Client: Which surface of the target, a DNA-binding protein from Polynucleobacter, does this 68-residue minibinder cover?

Target: MSQEKQEHRLPSPISNPENTVFLEAAQNNQLVLKHCNACKEVHYYPRTICPHCGSDDTTWVNSDGVGEIYSYTVMRRGVEVPFAMAYVRLTEGISLLTHLTNCDFDSIRVGQKVKVIFQETQDGQKTHLFEPL

Starting binder: GKFFDFLRSIGFSEKEARRILRLKKEYKNYPPAEAMMYAIHDFFEENGLSPERFAKLMKAHEKFVNSQ

Consultant: Mostly a face of beta strands, including the target's Tyr70 to Met75, Met85, Tyr87, Leu97 and His99, flanked by loops carrying His8, Pro11, Arg76 and Arg77. The binder covers it with helices 3 and 4 and a loop. All structures and outcomes here are computed, not measured. Each variant is compared with the parent, the best design so far.

Client: The binder's His41, in helix 3, packs against the target's Tyr87 and Leu97. What's the likely effect of His41Tyr?

Consultant: Likely a loss in binding. Tyr41 keeps only Leu97, while the binder's Phe54 loses Tyr87 and its Met58 loses Leu97. The larger ring may unsettle its neighbours.

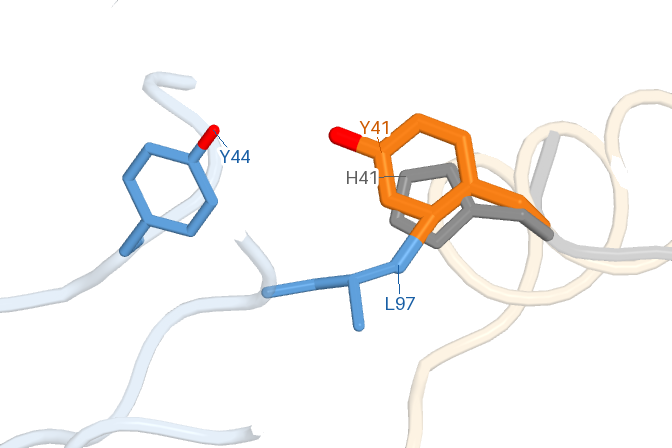
His41Tyr near the target's Tyr44 and Leu97, with the old side chain gray, the new one orange and target residues blue. Only one of the repeated predictions is pictured each time, with dashes for its possible hydrogen bonds; some don't hold up in repeat predictions, and the text doesn't count them.

Client: Glu45, in the same helix, just grazes the target's Tyr45 and Tyr87. How would Glu45Lys change the interaction?

Consultant: It would weaken it, the prediction says. Lys45 rests on the target's Tyr45 and the binder's Tyr27 reaches Pro11, but Met58 comes off Leu97, which may outweigh those gains.

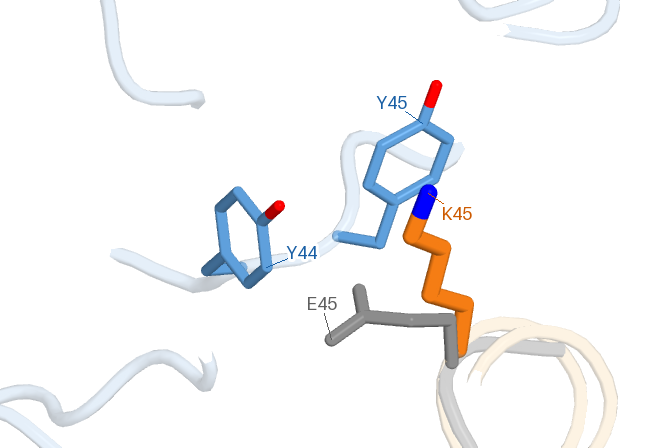
Glu45Lys beside the target's Tyr44 and Tyr45.

Client: Glu34, also in helix 3, hydrogen-bonds to the target's His8 and His99 and touches Phe83. After Glu34Lys, does the binder bind more or less avidly?

Consultant: Far less avidly, the model suggests, and no reliable pose emerges. A positive charge may sit badly between the histidines, near the target's Arg9.

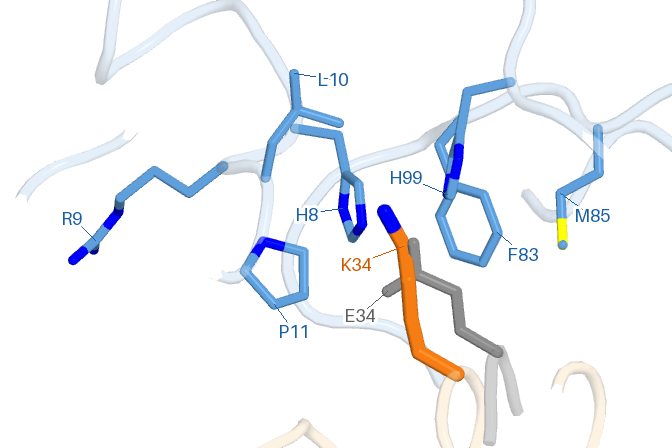
Glu34Lys overlaid on the parent's pose, near the target's His8, Arg9, Phe83 and His99.

Client: His41 lies on the target's Tyr87 and Leu97, and Pro51, in helix 4, on Tyr70. Is His41Tyr/Pro51Glu a good or bad idea for binding?

Consultant: Good idea: predicted affinity rises, and this becomes the parent. Tyr41 holds both Tyr87 and Leu97. Glu51 packs against Tyr70 and Tyr87, hydrogen-bonds to Tyr87 and Ser95, and forms a salt bridge with Arg89. Since His41Tyr alone fared worse, that polar network probably helps, though Pro51Glu is not tested alone.

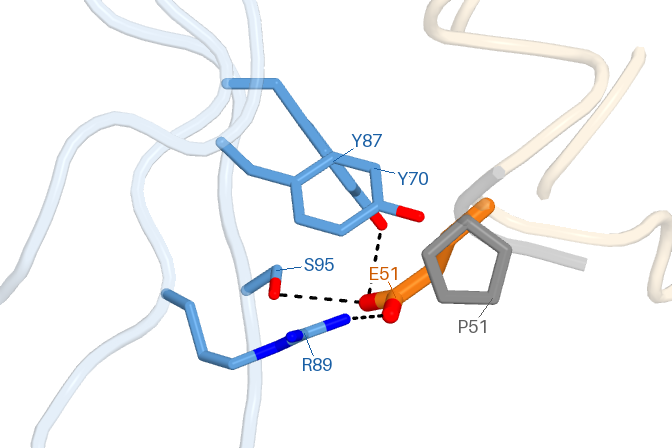
Pro51Glu among the target's Tyr70, Tyr87, Arg89 and Ser95.

Client: Met58, in helix 4, lies across the target's Ser71, Tyr72, Thr73, Ala86 and Leu97. Does Met58Leu reduce binding?

Consultant: Yes, in the prediction. Leu58 keeps those contacts except Ala86. Branched leucine probably cannot reach as far as flexible methionine.

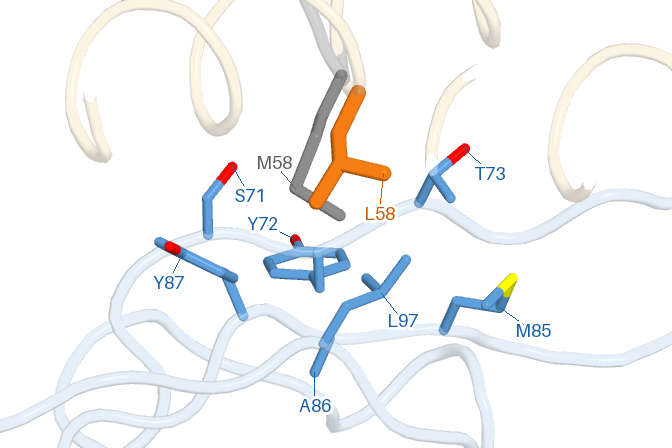
Met58Leu against the target's Ser71 to Thr73, Ala86 and Leu97.

Client: Glu51 engages the target's Tyr70, Tyr87, Arg89 and Ser95, while Glu52 only brushes Tyr70. Assume Glu51Leu/Glu52Val were introduced. Is binding predicted to drop?

Consultant: Yes, sharply. Leu51 merely packs on Tyr87, Val52 stays marginal, and the binder's Lys59 loses its hydrogen bond to the Tyr72 backbone. Losing the carboxylate's bonds is a plausible cause, but either substitution could contribute.

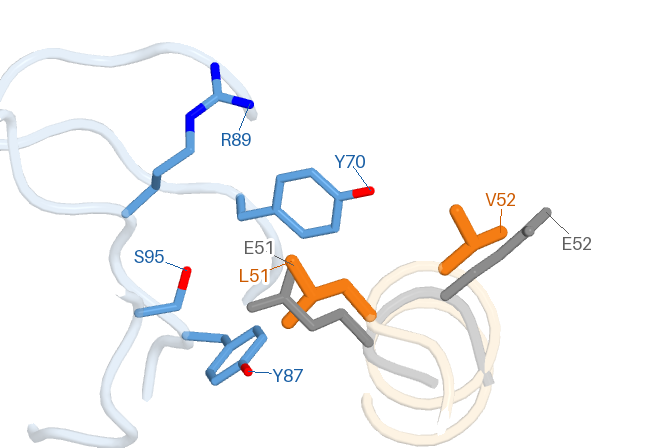
Glu51Leu/Glu52Val near the target's Tyr70, Tyr87, Arg89 and Ser95.

Client: Glu52 has only that faint contact with the target's Tyr70. What's the likely effect of Glu52Trp?

Consultant: Likely a large loss in binding. Trp52 finds no lasting partner, and Glu51 loses its hydrogen bond to Tyr87. The bulky ring may disturb the start of helix 4, though the contacts hardly explain so large a drop.

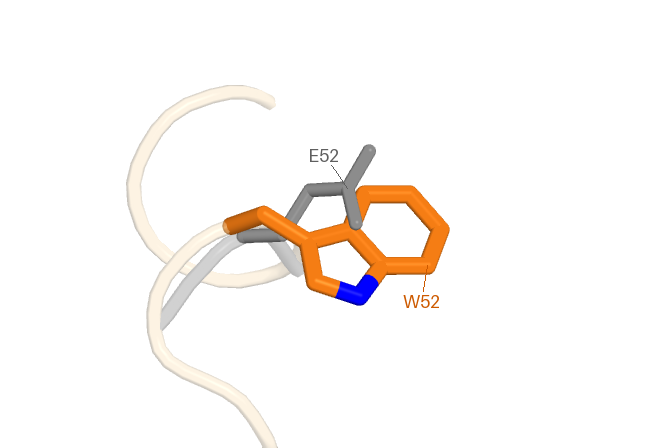
Glu52Trp, with no target residue close enough to be drawn.

Client: Pro31, in the loop before helix 3, makes no consistent target contact. How would Pro31Leu change the interaction?

Consultant: It would strengthen it, by prediction, so Leu31 joins the parent. It packs against the target's His8, Val79 and Phe83, apparently covering a largely hydrophobic patch that proline left unused. The binder's Asn29, Ala33 and Tyr41 also gain contacts, with Pro11, Met75 and Leu96 respectively.

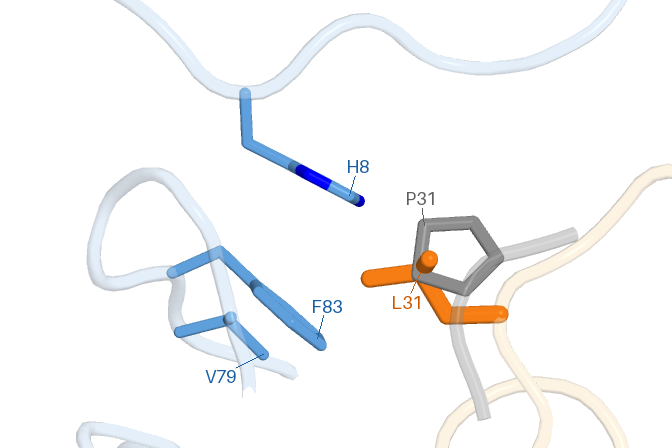
Pro31Leu against the target's His8, Val79 and Phe83.

Client: Next door, Tyr30 rests on the target's Pro11. After Tyr30Arg, is binding more or less avid?

Consultant: Much less avid, as modelled. Arg30 hydrogen-bonds to the backbone of the target's Arg9, bringing like charges together. The pose shifts, and Leu31 leaves His8 and Phe83 for Gly78 and Glu80. Repulsion and the lost ring-on-proline packing may both matter.

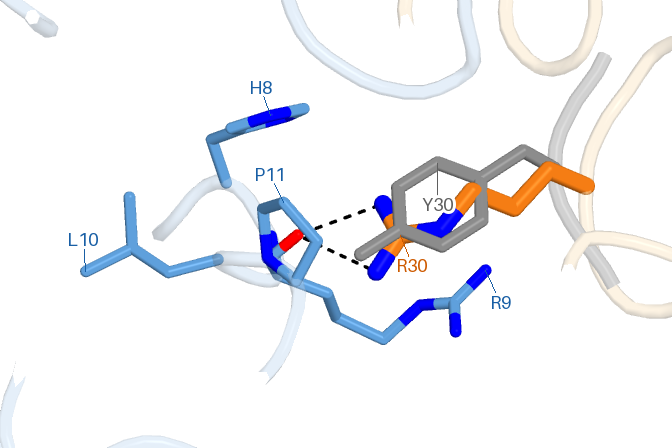
Tyr30Arg beside the target's Arg9 and Pro11.

Client: Glu51 bonds to the target's Tyr87, Arg89 and Ser95, and His61, in helix 4, skims Met75. Is Glu51Pro/His61Phe a good or bad idea?

Consultant: Bad idea: predicted binding drops steeply. Phe61 packs on Met75 and Pro51 on Tyr70 and Tyr87, but the polar bonds are gone. The binder shifts, taking Leu31 off His8 and Phe83. The blame cannot be assigned to one substitution.

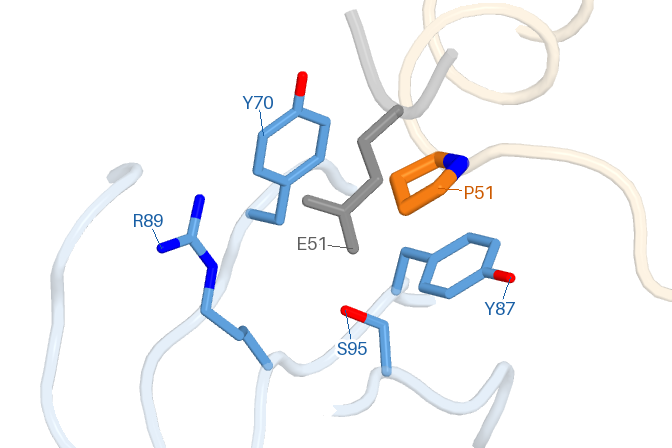
Glu51Pro near the target's Tyr70, Tyr87, Arg89 and Ser95.

Client: Phe54, in helix 4, packs against the target's Tyr87 and Leu97. Does Phe54Val reduce binding?

Consultant: Yes, greatly, according to the model. Val54 no longer reaches Leu97, and Glu51 loses its hydrogen bond to Tyr87. A new salt bridge from the binder's Glu45 to Arg47 does not compensate. Valine is probably too small for this hydrophobic space.

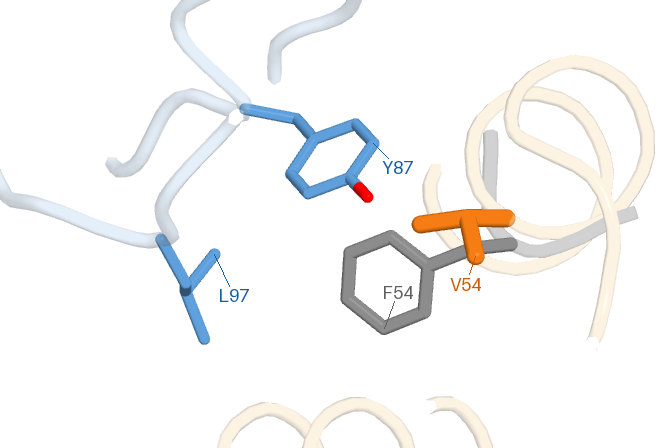
Phe54Val beside the target's Tyr87 and Leu97.

Client: Glu34 bonds to the target's His8 and His99 and touches Phe83. Tyr38, a helical turn away, covers Met85, Leu97 and His99, and hydrogen-bonds to His99. With Glu34Phe/Tyr38Phe, is binding predicted to drop?

Consultant: Yes, heavily, with no dependable pose. Neither phenylalanine can hydrogen-bond to the histidines, and a rigid ring at 34 may crowd the site, but their effects cannot be separated.

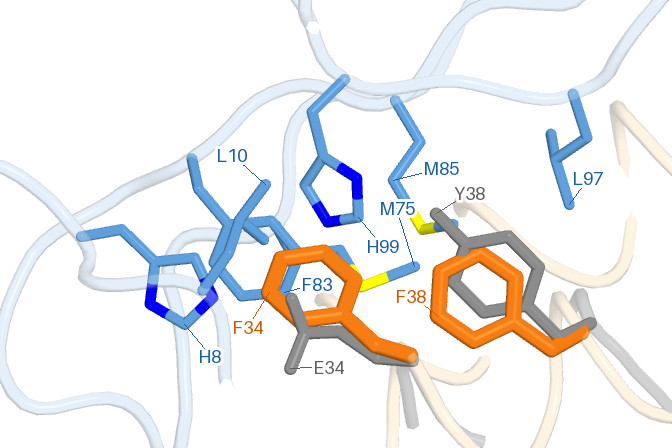
Glu34Phe/Tyr38Phe overlaid on the parent's pose, near the target's His8, Phe83, Met85 and His99.

Client: For the same pair, both bonded to the target's His99, what's the likely effect of Glu34Gln/Tyr38Ile?

Consultant: Likely a large loss, again without a trustworthy pose. Glutamine keeps glutamate's shape without its charge, while isoleucine has neither ring nor hydroxyl. Both paired variants remove Tyr38's hydroxyl, which makes it a suspect, though an unproven one.

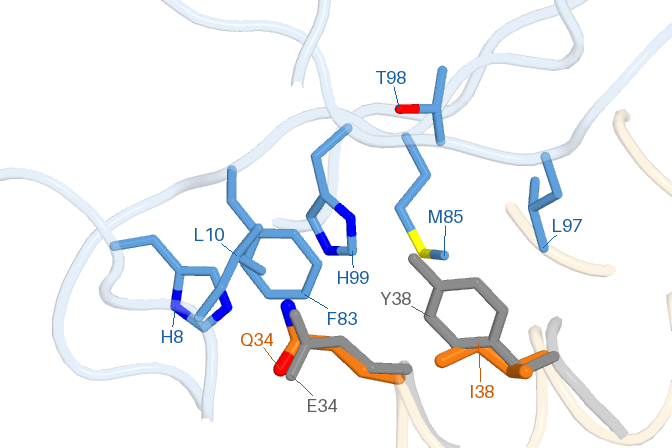
Glu34Gln/Tyr38Ile overlaid on the parent's pose, near the target's His8, Met85, Leu97 and His99.

Client: His61 hardly meets the target's Met75. How would His61Asn change the interaction?

Consultant: It would weaken it greatly, by prediction. Asn61 is just as marginal, yet the pose shifts: the binder's Asn29 and Tyr30 leave Pro11, and Leu31 leaves His8. The local contacts don't explain why.

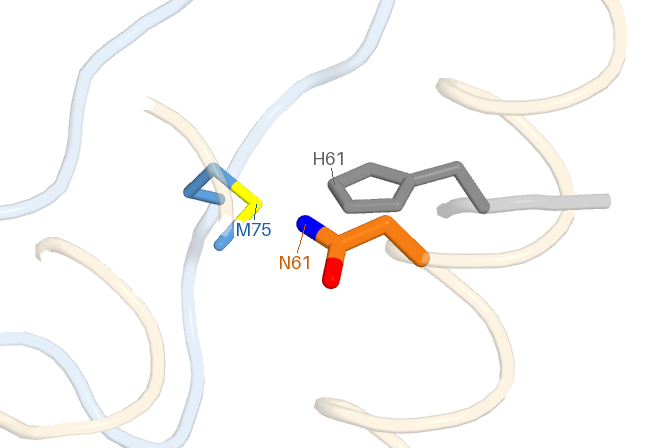
His61Asn beside the target's Met75.

Client: In the current parent, Glu45 has no stable target contact. After Glu45Lys, does it bind more or less avidly?

Consultant: More avidly, the model suggests, so Lys45 is carried forward. It hydrogen-bonds to the backbone of the target's Tyr44, though Tyr41 lets go of Leu96. This substitution hurt the starting design, so the intervening changes may position lysine to donate that bond.

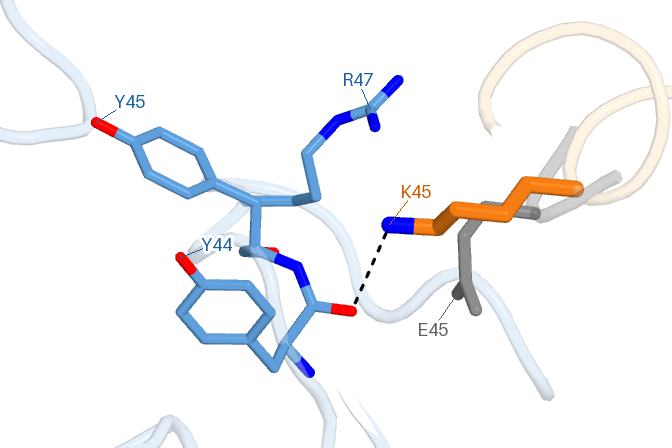
Glu45Lys near the target's Tyr44, Tyr45 and Arg47.

Client: Glu51 bonds to the target's Tyr87, Arg89 and Ser95. Asn66, ending helix 4, hydrogen-bonds to the backbone of Val74, Arg76 and Arg77. Is Glu51Val/Asn66Tyr a good or bad idea?

Consultant: Bad idea: computed binding falls a long way. Tyr66 still hydrogen-bonds along that stretch and packs on Arg77, while Val51 only packs on Tyr70 and Tyr87. Every variant removing Glu51 has fared much worse, which implicates it, but each carries another substitution.

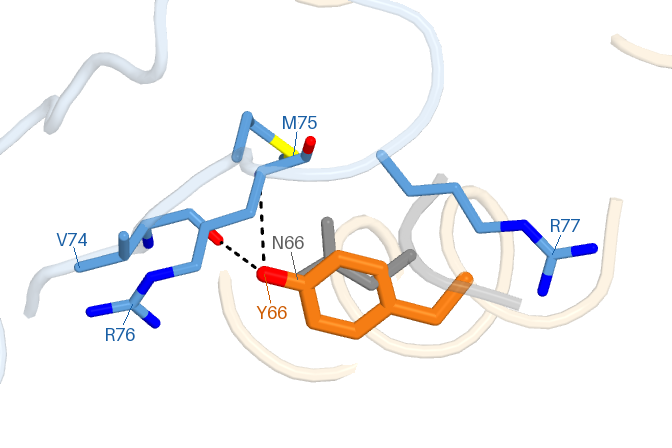
Asn66Tyr along the target's Val74 to Arg77.

Client: Glu34 bonds to the target's His8 and His99 and now touches both Phe83 and Met85. Does Glu34Met reduce binding?

Consultant: No, predicted binding holds about level, and the parent keeps Glu34. Met34 packs on Phe83, Met85 and His99, so hydrophobic contact apparently can replace the hydrogen bonds. That suggests lysine's trouble was its charge rather than the missing bonds.

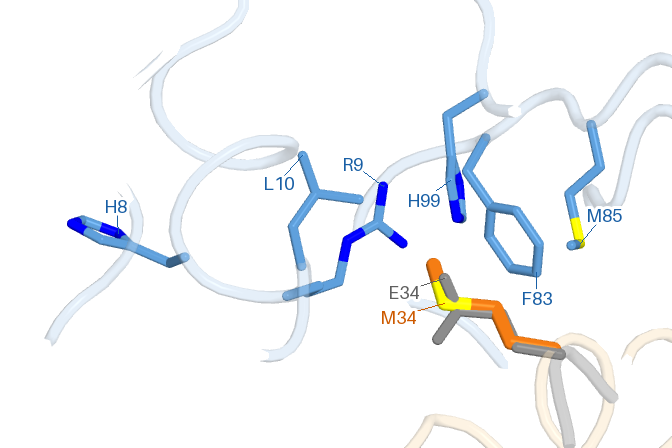
Glu34Met among the target's His8, Phe83, Met85 and His99.

Client: Phe3, in helix 1, makes no regular target contact, and Phe54 sits on the target's Tyr87 and Leu97. With Phe3Tyr/Phe54Val, is binding predicted to drop?

Consultant: Yes, substantially. Tyr3 stays out of the interface, Val54 misses Leu97, and Glu51 again loses its hydrogen bond to Tyr87. Phe54Val alone did the same in an earlier parent, so it is the probable cause.

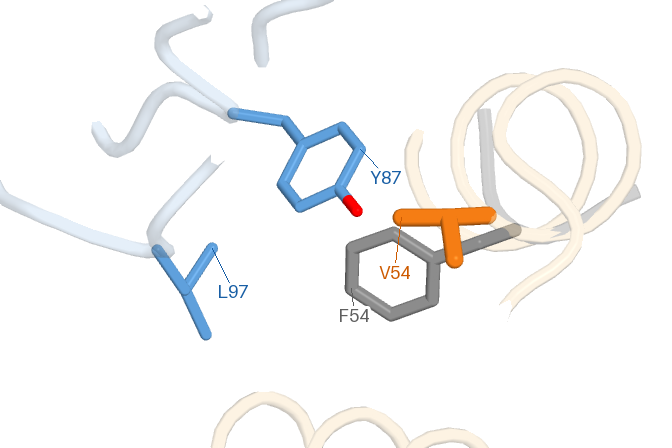
Phe54Val next to the target's Tyr87 and Leu97.

Client: Which design comes out best?

Consultant: The one carrying Pro31Leu/His41Tyr/Glu45Lys/Pro51Glu. It is predicted to bind far better than the start, with a confidently modelled interface.

Final binder: GKFFDFLRSIGFSEKEARRILRLKKEYKNYLPAEAMMYAIYDFFKENGLSEERFAKLMKAHEKFVNSQ

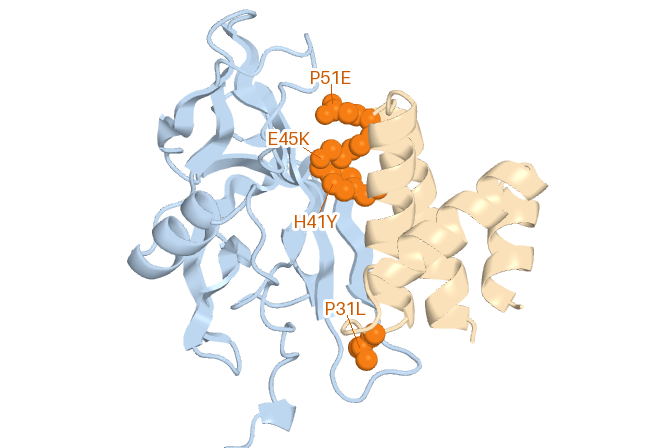
The final complex, with the target pale blue, the binder pale orange and side chains that differ from the start as orange spheres.

Client: So what does this target want from a binder?

Consultant: The predictions favor large hydrophobic side chains over the strands: the binder's Phe54 on the target's Tyr87 and Leu97, flexible Met58 reaching Ala86, and probably Tyr38 at His99. In the binder's loop, they favor Tyr30 on Pro11 and Leu31 on His8, Val79 and Phe83.

Around that core, they favor an acid at binder position 51, facing Arg89, Tyr87 and Ser95. Tyr41 is favored only in its company, and Lys45, bonded to the Tyr44 backbone, only in the later design. Position 34 accepts glutamate or methionine. The binder's Lys59, Glu62 and Asn66 hydrogen-bond to the target's backbone, though none is tested alone.

The predictions argue against positive charge at 30 or 34, shorter side chains at 54 or 58, tryptophan at 52 and asparagine at 61. Those last positions show that a residue with little target contact is not necessarily free to change.